# Reading a minibinder's interface with a phage head-to-tail stopper

The starting design is an 81-residue minibinder that lays its third and fourth helices against a head-to-tail stopper from an unclassified member of the Caudoviricetes.

Target sequence, possibly a single domain of the protein: MADDFTEAFEEWLTATVTVRTFLGPGPKGPRFTDPVSVGPTEDHPGVMVKDGNRLVRGSDTEERMSDASLVMPLVHAAHFEPESEVTLPDGRVRVVVSRSSDRVGLPLAHCRVVLS

Starting binder: QKLNFENFSPDKREALREMKELVKENGGDEELFDFVDAALKQLDPKEIMKAAKDLYESGDDDFDEDLLFALLDKVYYIFKN

Computed backbone of the complex, before any changes:
């Protein structure tokens, strides 16, 4: 019964993203890792992408940049330092604004990453 | 199958009542009330998590994601014990 919940949660986490992890400032500007794919493997599920599309009221001719967020197992969190560059499955490139862990020590422990 | 609170242990009935109260006190919307009602009737972890996924994915900027995960913790407790 309890394991069924964690297995079902892992079924949310089917996407793959590419991350260039921020390593800090450097003489030639910000430094990053080489791109790394973060997605489902034999050992861990991948990530979930949630788009934060806003409802446009009274202005149908202007597209707004959508905010997005990621949910993932804690094991992937180290890739997503603030200021890291993330390429979403659809090719959009976003920057990590914040990273937080939630429910640590509980069955649905996860990392949430806010992108901009 | 009709859900009957008297068929649950006292701890499980209390947890389900706390879920409804949590939604009400935190200004949860009709979708979260519907989720709690479905969890009370379904009692199937796979179906509950599927409904939670749909709710999470359909939520707009106003959707209280933290409340949803708090409710899922309580559902997990109900099924663990």
């Amino acid at each position: 019964m309890a394991d069924d919940f964690t297995e079902a949660f892992e079924e949310w986490l089917t996407a793959t993203v590419t991350v260039r992890t921020f390593l800090g400032p450097g003489p030639k500007g910000p430094r990053f890792t080489d791109p790394v794919s973060v997605g489902p493997t034999e050992d861990h599920p991948g990530v979930m992408v949630k788009d934060g599309n806003r409802l446009v009221r009274g202005s149908d001719t202007e597209e707004r940049m959508s905010d997005a967020s990621l949910v993932m197992p804690l094991v992937h969190a180290a890739h997503f330092e603030p200021e890291s560059e993330v390429t979403l499955p659809d090719g959009r490139v976003r920057v990590v604004v914040s990273r937080s862990s939630d429910r640590v020590g509980l069955p649905l422990a996860h990392c949430r990453v806010v992108l901009s | 199958q009709k859900l009957n609170f008297e068929n649950f242990s006292p701890d499980k009935r209390e947890a389900l009542r706390e879920m409804k109260e949590l939604v009400k006190e935190n200004g949860g919307d009709e979708e979260l009330f519907d989720f709690v009602d479905a969890a009370l009737k379904q009692l199937d972890p796979k179906e509950i998590m599927k409904a939670a996924k749909d709710l999470y994915e359909s939520g707009d900027d106003d959707f209280d994601e933290d409340l949803l995960f708090a409710l899922l913790d309580k559902v997990y407790y109900i099924f663990k014990n």

On binder helix 3, Pro45, Ile48, Met49, Ala52 and Lys53 follow a target helix bearing the aromatic residues Phe5, Phe9 and Trp12, while Tyr56 and Glu57 reach a target strand around Met48. Binder helix 4 places Phe69 against the target's Phe9, Arg103 and His110, and gathers Val75, Tyr76 and Phe79 around its Phe5. Salt bridges link binder Glu65 to target Lys50 and Arg112, binder Asp66 to target Arg112, and binder Asp73 to target Arg103.

All structures and changes in binding described here are predicted, not measured. Each trial makes replacements in the best design so far, called the reference, and is judged against it.

## Trial 1: E57M/D73T

E57M/D73T is expected to help. On helix 3, Met57 keeps the contact that glutamate makes with target Met48 and also lies against target Lys50, plausibly because a flexible, nonpolar side chain suits both methionine and lysine's hydrocarbon stem. On helix 4, Thr73 gives up the salt bridge and only grazes target Arg103 and Pro107. Nearby, binder Phe69 takes over from Tyr56 against target Trp12, and binder Tyr77 meets target Pro107. The credit cannot be divided, and both replacements enter the reference.

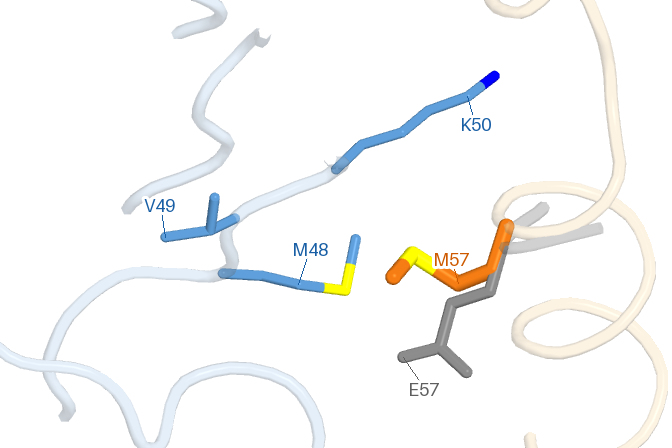
E57M beside target Met48, Val49 and Lys50, with the old side chain in gray, the new one in orange and target residues in blue. Only one of the repeated predictions is pictured each time, with dashes for its possible hydrogen bonds; a bond that most other predictions lack is treated as absent in the text.

## Trial 2: D61P

With D61P, predicted binding is essentially unchanged. Proline removes a charge and restricts the backbone, but neither residue at this binder loop position makes a lasting contact with the target. The reference stays.

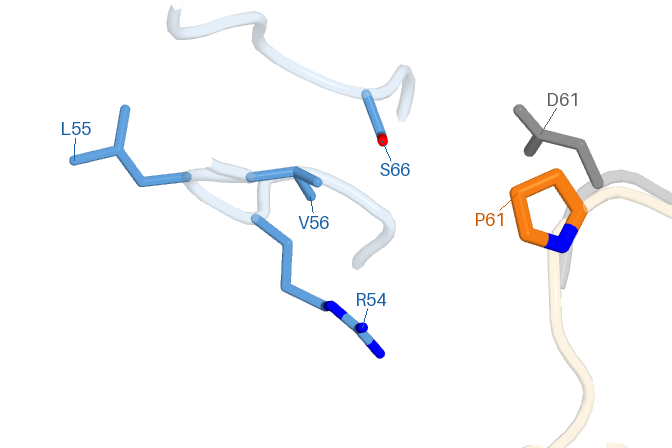
D61P with target Arg54, Leu55, Val56 and Ser66.

## Trial 3: A52I/G59A/D61P

A52I/G59A/D61P ranks far worse. Ala52 on helix 3 rests on target Trp12, whereas Ile52 has no stable partner and the binder shifts position. In the binder loop, Gly59 makes backbone hydrogen bonds to target Lys50 and Arg54, but Ala59 merely brushes that lysine. Pro61 remains out of contact. Since D61P alone is neutral, added bulk at 52 or 59 is the likelier cause. None is kept.

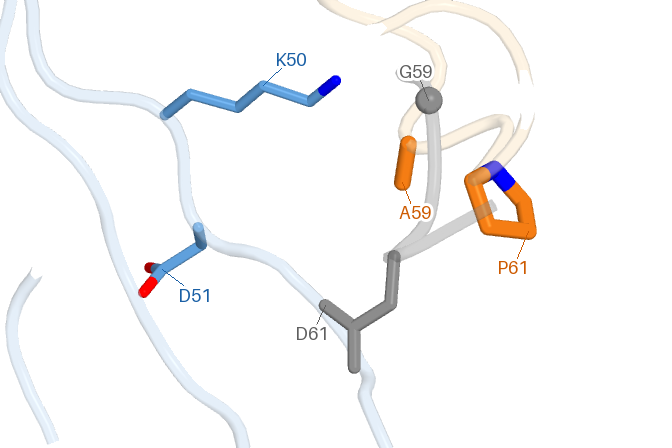
G59A and D61P near target Lys50 and Asp51, with the old binder superimposed on the new pose.

## Trial 4: F69L

F69L is predicted to be harmful. From helix 4, the Phe69 ring touches target Phe9, Trp12, Arg103 and His110, and leucine retains only Trp12 and His110. The smaller aliphatic side chain probably cannot fill a site that suits a broad, flat ring, so hydrophobicity alone seems insufficient. The binder keeps Phe69.

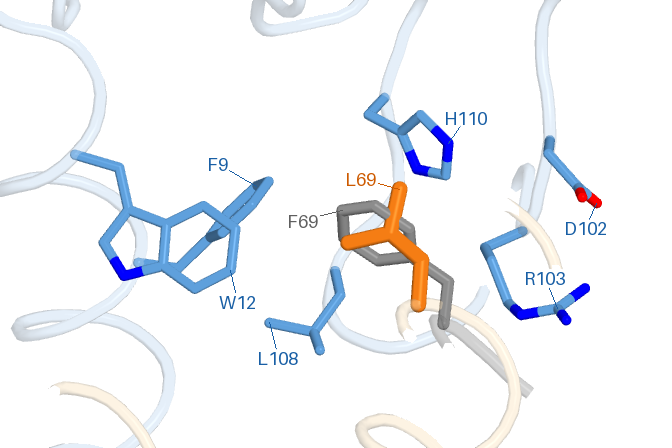
F69L among target Phe9, Trp12, Arg103 and His110.

## Trial 5: K53T/D60Y

Predicted binding is much weaker with K53T/D60Y. In the reference, Lys53 on helix 3 lies across target Trp12 and Met48, while loop residue Asp60 skims target Lys50 and Arg54. The variant cannot be placed reliably, so there are no new contacts to read. Short, branched threonine may lose the packing and weaken the helix, or tyrosine may crowd the loop. Both are dropped.

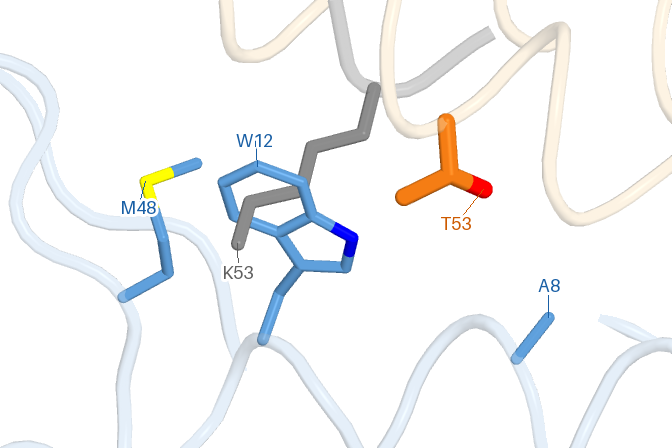
K53T with target Ala8, Trp12 and Met48.

## Trial 6: D60T

D60T is predicted to be harmless, though no improvement. The binder loop keeps a faint contact with target Lys50 and loses the one with target Arg54. Its negative charge at 60 apparently adds little, despite these basic neighbours. The reference is unchanged.

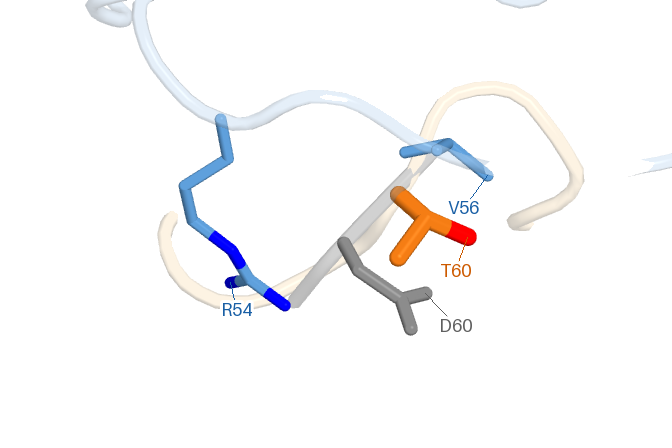
D60T near target Arg54 and Val56.

## Trial 7: Y56L/M57F/D61N

Y56L/M57F/D61N is expected to hurt. Tyr56 on helix 3 sits against target Met48, Lys50 and Val71, with a backbone hydrogen bond to Lys50, and leucine exchanges all of this for target Trp12. Binder Phe57 holds target Met48 but loses Lys50, and loop residue Asn61 gains only a glancing contact with target Gly52. Binder Gly59 also loses its hydrogen bond to target Lys50. A looser hold on the target strand is a reasonable explanation, although no single replacement can be blamed. The set is discarded.

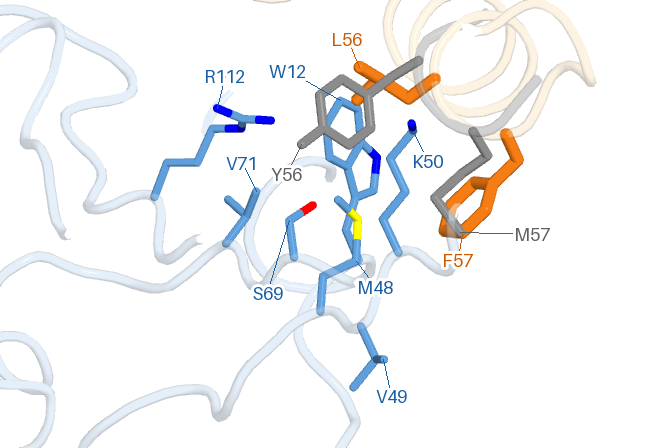
Y56L and M57F with target residues including Trp12, Met48, Lys50 and Val71.

## Trial 8: G59S/A70P/T73E

G59S/A70P/T73E ranks worse. In the binder loop, Ser59 keeps the backbone hydrogen bond to target Lys50 and adds another bond to it, but loses target Arg54. On helix 4, Glu73 forms a salt bridge with target Arg103 and touches target Leu106, while binder Glu65 loses its bridge to target Lys50. Binder Pro70, like alanine, hardly reaches target Arg103. Proline lacks the amide hydrogen that a helix uses for bonding, so strain may outweigh the new contacts. Nothing carries forward.

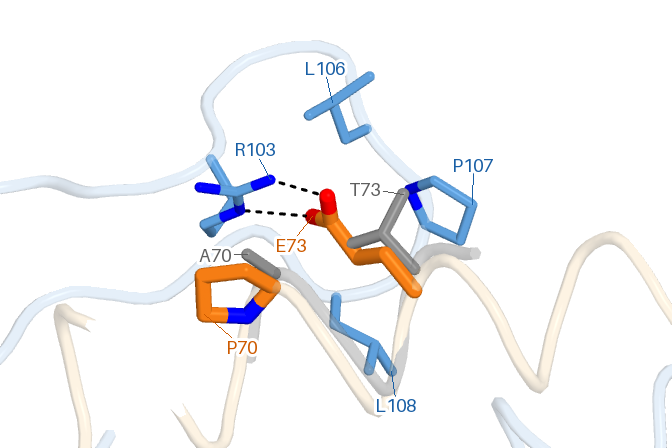
T73E and A70P beside target Arg103, Leu106, Pro107 and Leu108.

## Trial 9: M49E/D60A

M49E/D60A is predicted to be very harmful. Met49 on helix 3 nestles among target Phe5, Ala8, Phe9, Trp12 and Leu108, whereas binder Asp60 is peripheral. No dependable bound arrangement emerges for the variant. Because position 60 tolerates threonine, the likelier problem is the cost of burying glutamate's charge in a nonpolar patch, though that replacement is not tested alone. The reference stands.

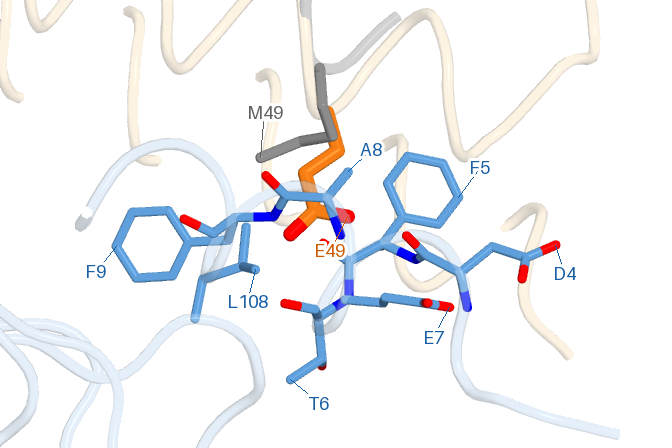
M49E near target Phe5, Ala8, Phe9 and Leu108, with the variant superimposed on the earlier design's pose.

## Trial 10: K53R

K53R ranks level with the reference. Arginine on helix 3 keeps the contact with target Trp12 and gives up target Met48, suggesting that either long, basic side chain can cover the ring. The replacement is not adopted here.

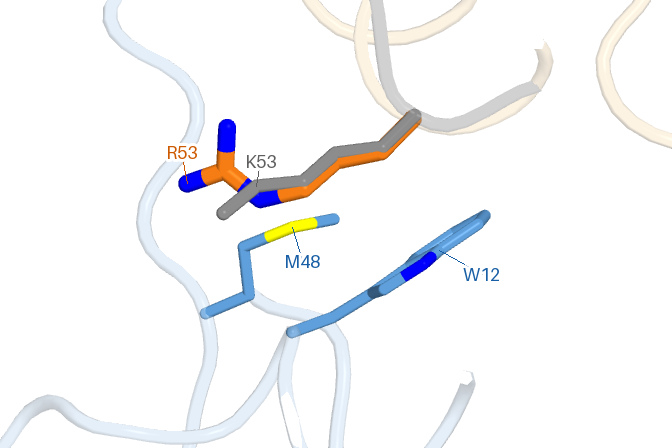
K53R beside target Trp12 and Met48.

## Trial 11: K53R/K80A

K53R/K80A makes no appreciable difference to predicted binding. Binder Arg53 again rests on target Trp12. On helix 4, position 80 trades a marginal contact with target Asp3 for one with target Ala2, so its lysine appears dispensable. The reference is retained.

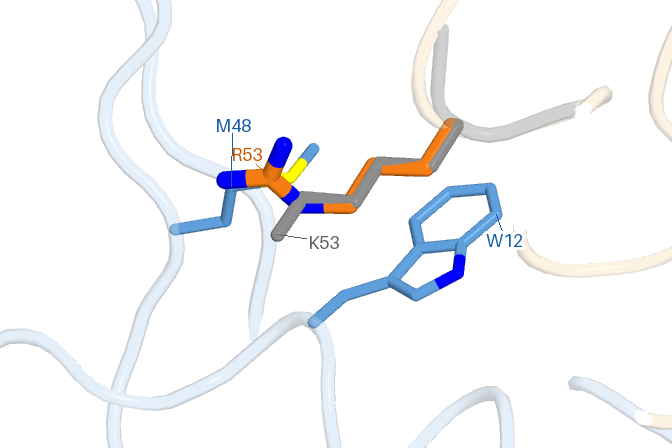
K53R in this variant, with target Trp12 and Met48.

## Trial 12: V75M

Predicted binding is stronger with V75M. Both side chains touch target Phe5 from helix 4, but methionine is longer, more flexible and more comfortable in a helix, and may fit the ring better. Binder Thr73 now settles against target Pro107 and hydrogen bonds to its backbone, while binder Met49 loses target Leu108. Part of the benefit may therefore be indirect. Met75 joins the reference.

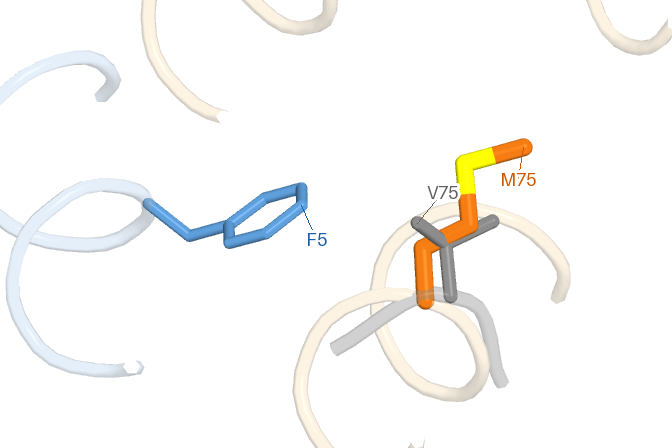
V75M against target Phe5.

## Trial 13: D29Q/K46R/K53R

D29Q/K46R/K53R is predicted to be helpful. On helix 3, Arg46 keeps lysine's contact with target Asp4 and adds salt bridges to target Glu7 and Glu11, a role suited to its broad guanidinium group. Binder loop position 29 has no persistent target contact before or after, and binder Arg53 keeps target Trp12 while losing Met48. With K53R neutral earlier, the new bridges are the most plausible explanation, but K46R is not isolated. All three replacements carry forward.

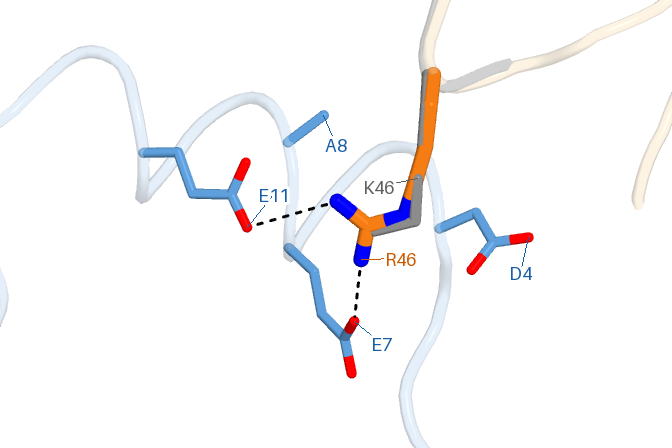
K46R with target Asp4, Glu7, Ala8 and Glu11.

## Trial 14: R46Y/G59E/L72W

R46Y/G59E/L72W is expected to hurt badly. The variant has no trustworthy placement, so only the old contacts offer clues. Tyrosine cannot reproduce the salt bridges of binder Arg46, glutamate may distort the loop where Gly59 bonds to target Lys50, and tryptophan may be too large where Leu72 of helix 4 meets target Leu108. Any of these could contribute, and none is kept.

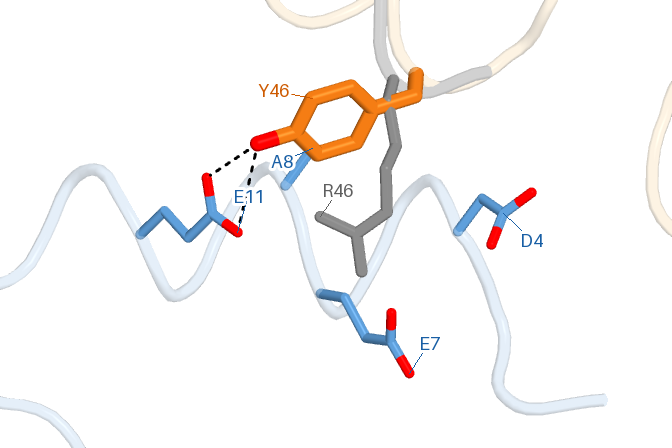
R46Y with target Asp4, Glu7, Ala8 and Glu11.

## Trial 15: I48V/A70D

With I48V/A70D, predicted binding is weaker. Val48 on helix 3 still touches target Phe5, with one carbon fewer. Asp70 on helix 4 turns a faint contact with target Arg103 into a salt bridge, while binder Thr73 loses its hydrogen bond to target Pro107. Thinner packing or aspartate's poor fit to helices may outweigh the new charge pair. The reference stays.

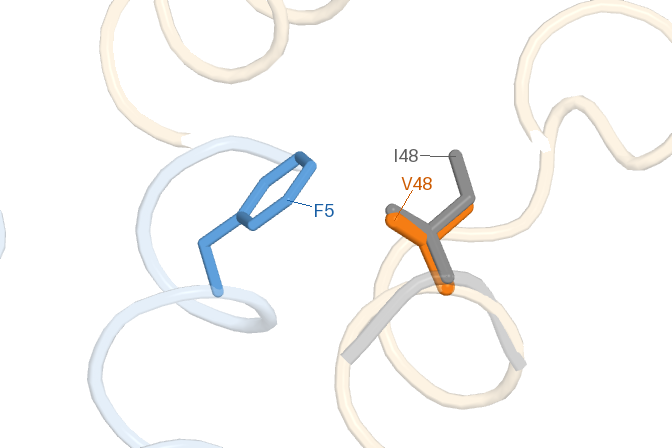
I48V against target Phe5.

## Trial 16: E6R

E6R ranks about the same as the reference. This binder loop position has no regular contact with the target under either charge. The hydrogen bond from binder Thr73 to target Pro107 disappears here too, so its loss alone is unlikely to explain the previous result. E6R is not retained.

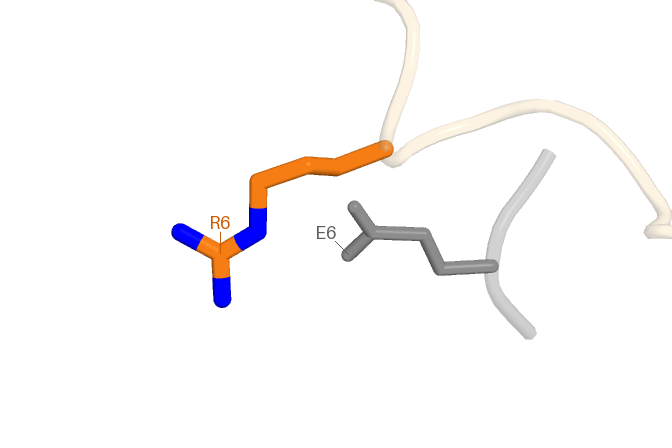
E6R, with the old binder superimposed on the new pose and no target residue near enough to draw.

## The resulting design

The best design comes from trial 13 and carries D29Q/K46R/K53R/E57M/D73T/V75M. It ranks far better than the starting design, and its interface is predicted with confidence.

Final binder: QKLNFENFSPDKREALREMKELVKENGGQEELFDFVDAALKQLDPREIMKAARDLYMSGDDDFDEDLLFALLTKMYYIFKN

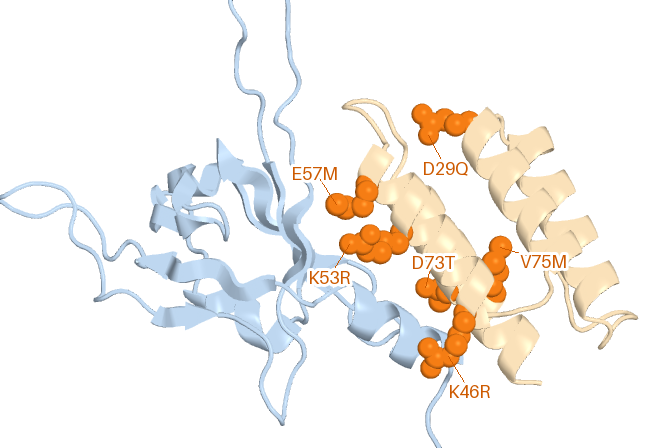
The whole final complex, with the target in pale blue, the binder in pale orange and side chains that differ from the start as orange spheres.

## What this target wants from a binder

The predictions favor close nonpolar cover for the target's Phe5, Phe9 and Trp12. The binder supplies it through Ile48, Met49, a small Ala52, a long lysine or arginine at 53, Phe69, Met75 and Phe79. The cleanest evidence, from single replacements, favors phenylalanine over leucine at 69 and methionine over valine at 75.

Around this core, the better-ranked designs hold the target's Met48 and Lys50 with Tyr56, Met57 and the backbone of Gly59. The best pairs binder Arg46 with target Glu7 and Glu11, and binder Glu65 with target Lys50 and Arg112. Binder Leu72, Thr73, Tyr76 and Tyr77 cover the target loop at Pro107 and Leu108, while binder positions 6, 60, 61 and 80 tolerate some change.

With less certainty, since the replacements come in groups, the predictions discourage charge at binder position 49, added bulk at 52, 59 or 72, shorter side chains at 48, 53 or 56, and proline within helix 4. Both variants that add a salt bridge to target Arg103 rank worse, so a new charge pair is no guarantee of stronger predicted binding.